How does a binder grip a surface where greasy and charged groups sit side by side? That is the problem posed by the cyanophage baseplate Pam3 plug gp18 domain-containing protein from Eikenella, where a loop bearing a tryptophan adjoins hydrophobic strands, with acidic residues beside both.

Here is the target, possibly one domain of the protein: MEAVKIPFSDQNDFVVEAELDEMTCFLHLAWNDDEAMWTLSLENAENDVILSGIRLVSDWPLLGRFRHLAVPKGELVAVSLDGQPIGRQSFADGSAELVYLPAQTT

And here is our starting nanobody: EVQLVESGGGLVQPGGSLTLSCAASGFTVSDSKMAWYRQAPGKKRELVAGILAEVYIRYMDSVKGRFTISRDNAKNSVYLQMNSLRAEDTAVYYCAAKTRERPDETYWGQGTLVTVSS

The two are predicted to dock like this:
């Protein structure tokens, strides 16, 4: 299975359009300065909000606990490539990546 | 109490192989994020390989095809098979875990030294 890297902007707040397991999604990424943490909101192609402001916890499945919602079938993971907490610049400087792991067909 | 105990490090010649083991207690590896990191003297710690259930296996580019991460759920353990070792693989290797109960927190083992030298 090939992971898909989600591109990050060097901005505090931005939107990425991505095709995740044939589902067009809008990923809203925002840096929360007070919490020192990124947050993710997810919308479908119709701009219906599916997830709002979930914390981008590193190295953990971001969609797994939301399977009761209309999230893509695969998984999103924020990968820490150095084992440090993910900071404001971690995606820009390459010490972290946000990856989508497509659903597997058995 | 969460504990991670690495073993299997040692001195090996270039081209050789080693298997590192990480025995976990206080949590279940099958529902946790497990990873191996390494740190050479004077260098930043770097992810070597990670495994999270069936959904995620990741290797750093320089070890792809040479290293294999695996787990044994019955033994609550994680392994790193290292083949075709090179001098630049010399480092202290650390087992790391993020548990379902505390995914915000990373637990670290004490490390096991791997030296690749003639």

Every structure and every effect on binding described here is a computational prediction, not an experimental measurement. Numbering runs sequentially along each chain, without an antibody scheme. We compare each variant with the working design, the best so far.

## K33Y and E54D

Our first variant, K33Y with E54D, ranks higher and becomes the working design. In CDR1, tyrosine gives up lysine's salt bridge to target D59 but still lies against that residue and target W60. A ring may suit the tryptophan better, though we cannot separate this from E54D in CDR2, where neither side chain makes steady contact.

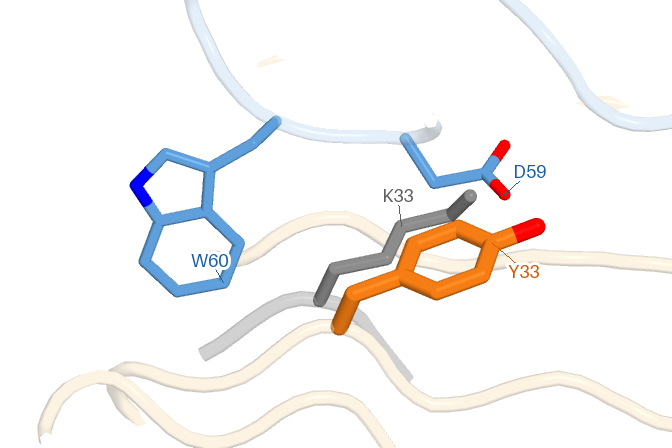
K33Y beside target D59 and W60, with the old side chain gray, the new one orange and target residues blue. In every panel, a dashed line is a polar contact in that particular model; the description keeps to bonds found in a majority of the models.

## D31S and P103G

D31S with P103G is disfavored by the calculation. Binder position 31 only grazes target W60 either way. In CDR3, glycine loses proline's contact with that tryptophan, and binder R100 loses its own. Binder E101 reaches target W60 and R65, apparently without making up the difference.

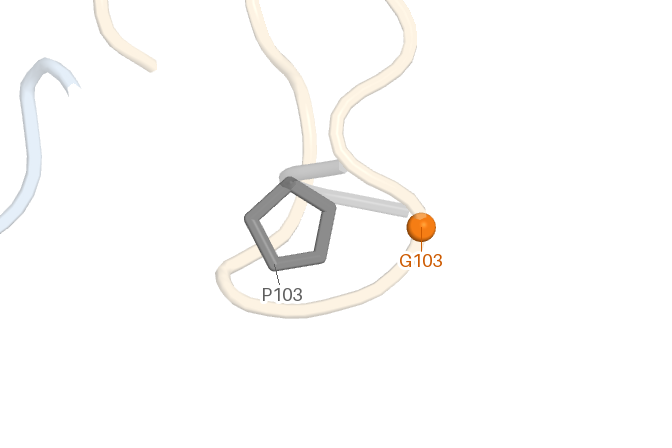
P103G, with the old binder laid onto the new pose and no target residue near enough to draw.

## D31K and P103F

D31K with P103F also ranks lower. Binder position 31 stays peripheral, while phenylalanine keeps target W60 and adds target V57. A salt bridge from binder D104 to target R55 disappears, but the contacts do not clearly explain the result.

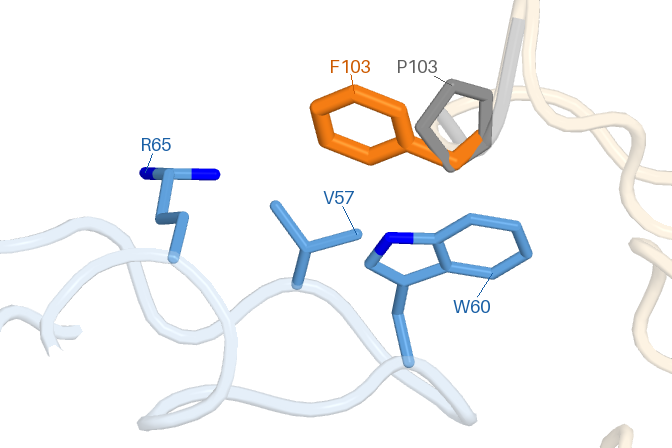
P103F with target V57, W60 and R65.

## Y33D and L52R

Y33D with L52R ranks far lower. The model cannot place this variant reliably, so its contacts are unknown. Both original residues touched target W60, and I infer that these charges fit poorly here, particularly an aspartate near target D59.

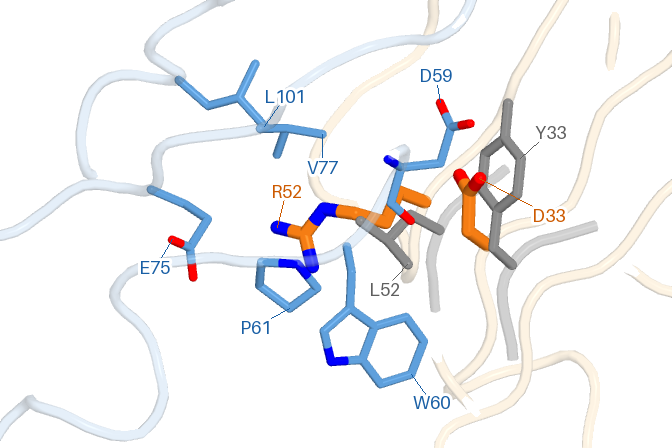
L52R and Y33D with target D59, W60, P61 and nearby strand residues.

## Y33K and R58W

Y33K with R58W is disfavored by the calculation. Lysine regains its salt bridge to target D59, while in CDR2 tryptophan trades arginine's bridge to target E97 for contact with target L81. Restoring one ion pair is not enough to carry this combination.

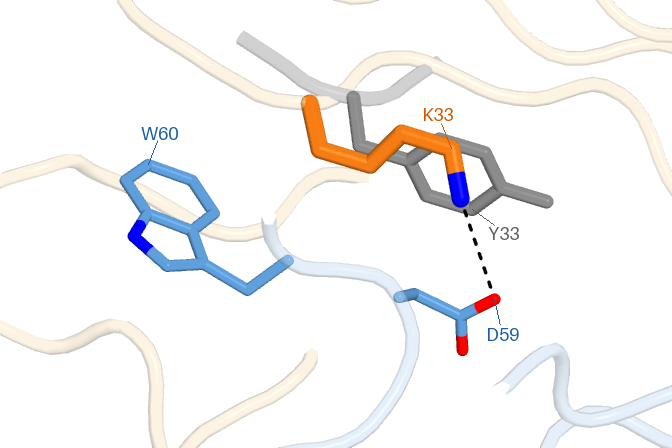
Y33K beside target D59 and W60.

## L52V and P103H

L52V with P103H ranks lower. Leucine spanned target W60 and P61, whereas the shorter valine reaches only P61. Histidine preserves proline's contact with target W60. Thinner packing on the loop may contribute, though contacts with target V77 and R55 also go.

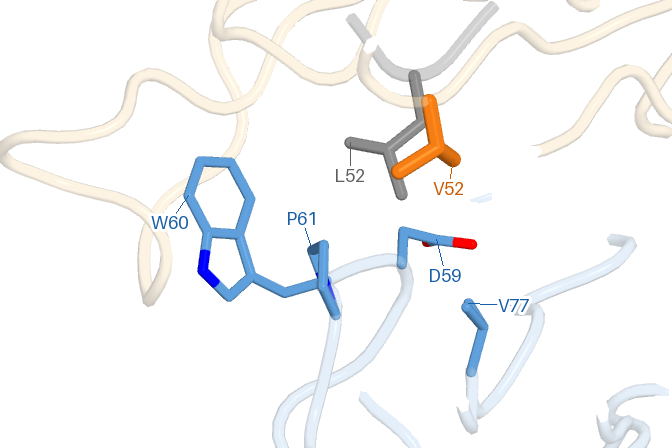
L52V with target D59, W60, P61 and V77.

## V55G and P103I

V55G with P103I is favored, and we carry both mutations forward. Isoleucine touches target V57 as well as W60. Glycine gives up valine's contact with target E75, and CDR2 resettles: binder A53 meets target W60 and P61, and binder D54 joins it on P61 as L52 leaves.

Glycine's flexibility, isoleucine's shape or both may help. The bridge to target R55 is lost here too, so that loss alone is a poor explanation for the earlier setbacks.

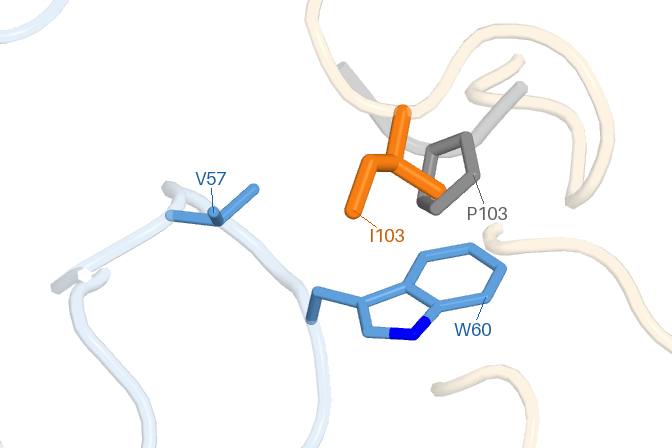
P103I beside target V57 and W60.

## L52P and R58I

L52P with R58I is strongly disfavored. Binder L52 now rests on target V77, a contact that proline loses. Isoleucine merely brushes target V79, where arginine engaged target E97 and V99. Binder A53 and D54 also lose contacts, suggesting that proline may distort CDR2.

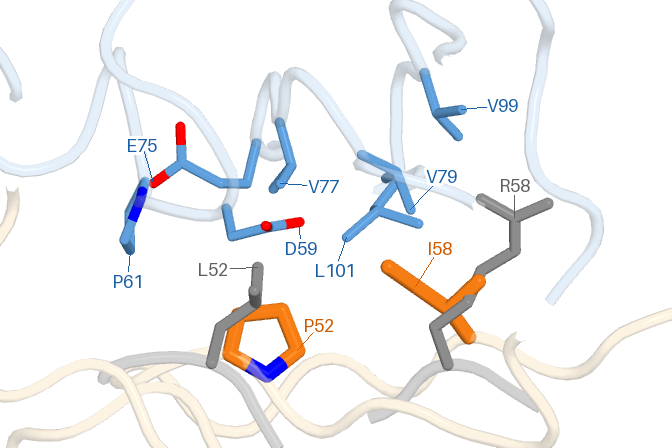
R58I and L52P with target residues including P61, V77, V79 and V99.

## Y56G and R100E

Y56G with R100E ranks far lower, and no dependable pose emerges. Glycine removes a ring that covered target G74, E75 and L101. Glutamate replaces an arginine lying against target W60, adding negative charge near an acidic loop. Either mutation could be responsible.

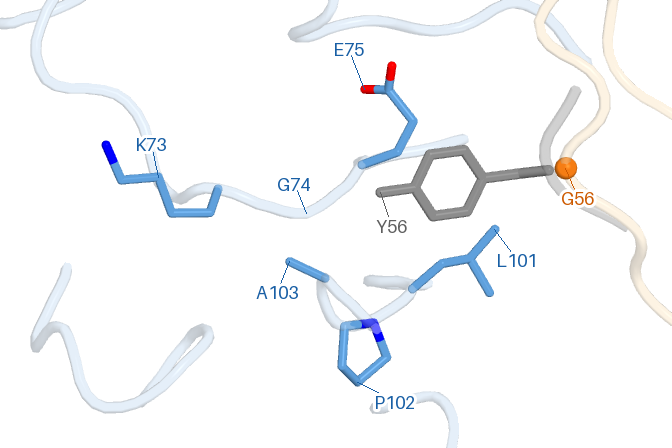
Y56G, laid onto the earlier design's pose, with target residues including G74, E75 and L101.

## D31M and Y56M

D31M with Y56M ranks about level, so the working design stays. Binder position 31 still only skims target W60. At binder position 56, methionine keeps target L101 but releases G74 and E75, hinting that a long hydrophobic side chain can stand in for the ring.

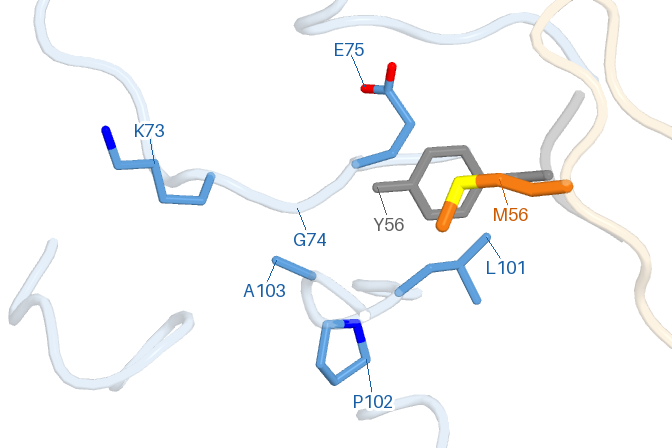
Y56M with target K73, G74, E75, L101, P102 and A103.

## Y33M and K98N

Y33M with K98N ranks far lower. Its placement is too uncertain to assign contacts. Both original side chains, one from CDR1 and one from CDR3, lie against target W60 in the working design, so changing them together plausibly undermines the packing around that ring.

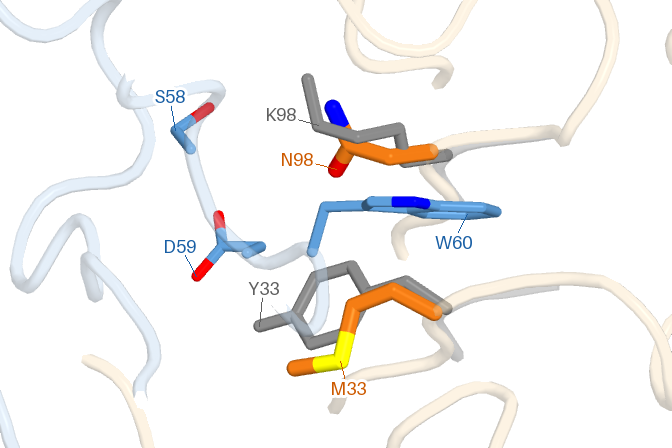
K98N and Y33M beside target S58, D59 and W60.

## A53F and Y56T

A53F with Y56T is disfavored. Phenylalanine touches target W60 and P61, just as alanine did, while binder D54 comes off P61. Threonine, like methionine, keeps only target L101. The cost may therefore lie in threonine's smaller size or in crowding at binder position 53.

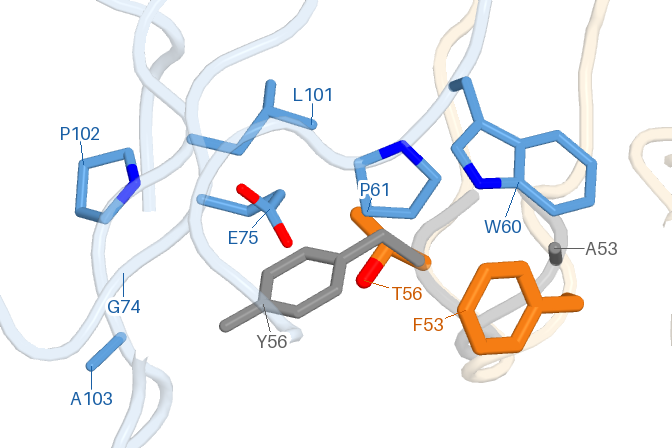
Y56T and A53F with target residues including W60, P61 and L101.

## I57L and R58Y

I57L with R58Y ranks higher and becomes the working design. Tyrosine replaces the salt bridge to target E97 with a hydrogen bond, keeps target V99, and extends across V79 and L101. Binder position 57 goes from no steady contact to grazing target L101. Broader coverage of the strands is the likely benefit, although neither mutation is tested alone.

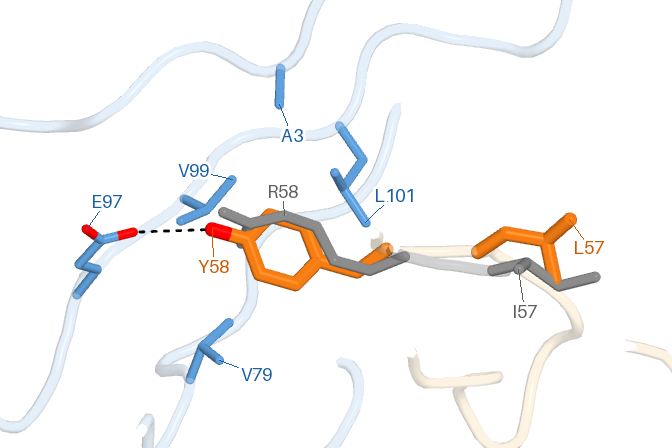
R58Y and I57L with target A3, V79, E97, V99 and L101.

## Y58T and K98R

Y58T with K98R ranks lower. Threonine scarcely reaches target V79 and L101 and loses the hydrogen bond to E97. Arginine gains a salt bridge to target D59 but gives up lysine's contacts with target W60 and the S58 backbone. Again, an added ion pair seems insufficient.

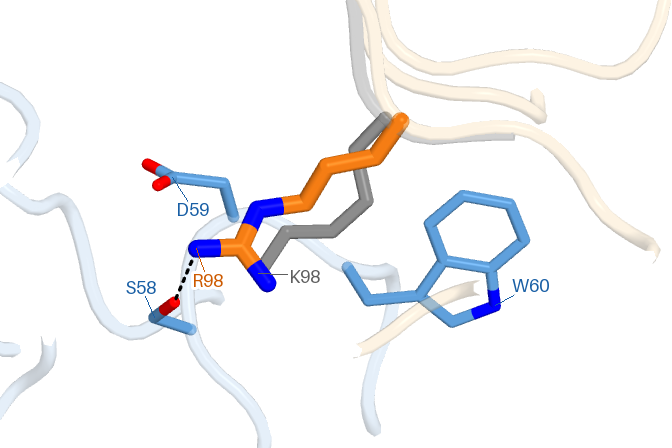
K98R beside target S58, D59 and W60.

## Y56T and Y58E

Y56T with Y58E is strongly disfavored by the calculation. Both rings leave the strands, threonine only brushes target L101, and the binder shifts, with its new glutamate near target D59. Lost packing and charge repulsion probably compound each other.

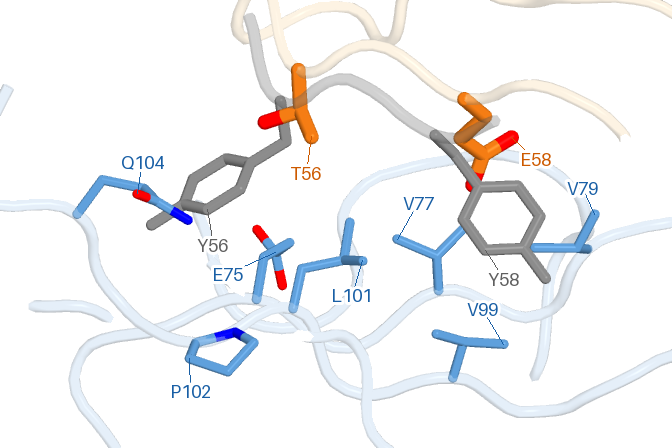
Y56T and Y58E with target residues including E75, V79, V99 and L101.

## A53I and D54L

A53I with D54L ranks far lower. Isoleucine keeps alanine's contacts with target W60 and P61, but leucine loses aspartate's contact with P61 and hardly meets target E75. Removing an acid beside E75 might sound helpful, yet this part of CDR2 may not accommodate two bulky hydrophobic residues.

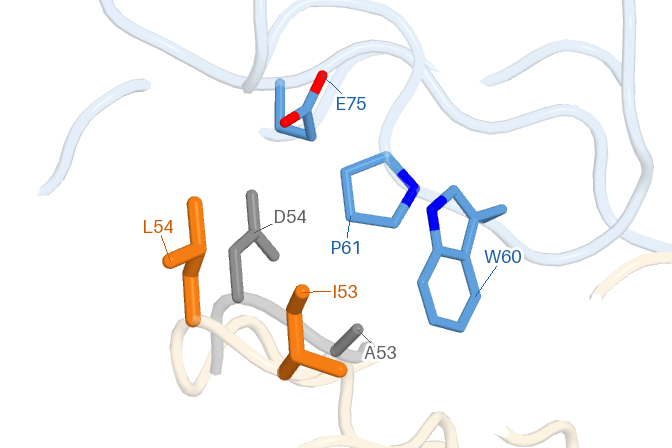
A53I and D54L with target W60, P61 and E75.

## What the target asks for

The best design overall carries K33Y, E54D, V55G, I57L, R58Y and P103I. It ranks far higher than the start, with a confidently predicted interface.

Its sequence is: EVQLVESGGGLVQPGGSLTLSCAASGFTVSDSYMAWYRQAPGKKRELVAGILADGYLYYMDSVKGRFTISRDNAKNSVYLQMNSLRAEDTAVYYCAAKTRERIDETYWGQGTLVTVSS

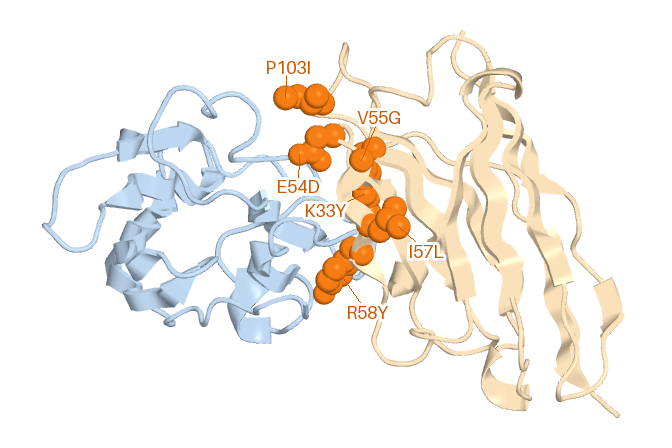
The final complex, with the target pale blue, the binder pale orange and side chains that differ from the start as orange spheres.

The predictions favor surrounding target W60 with the binder's aromatic Y33, small A53, aliphatic I103 and long K98 and R100. Across the strands, they favor leucine at binder position 52, tyrosine or perhaps methionine at 56, and at 58 a tyrosine that both covers hydrophobic residues and hydrogen bonds to target E97. The binder's framework residues Y37 and L47 add hydrogen bonds to the target's backbone.

Because the mutations come in pairs, these preferences remain inferences. They suggest avoiding acids at binder positions 33 and 58, proline or arginine at 52, added bulk at 53 and 54, and short side chains at 56 and 58. At this site, the calculation tends to favor well-fitted packing over an extra salt bridge.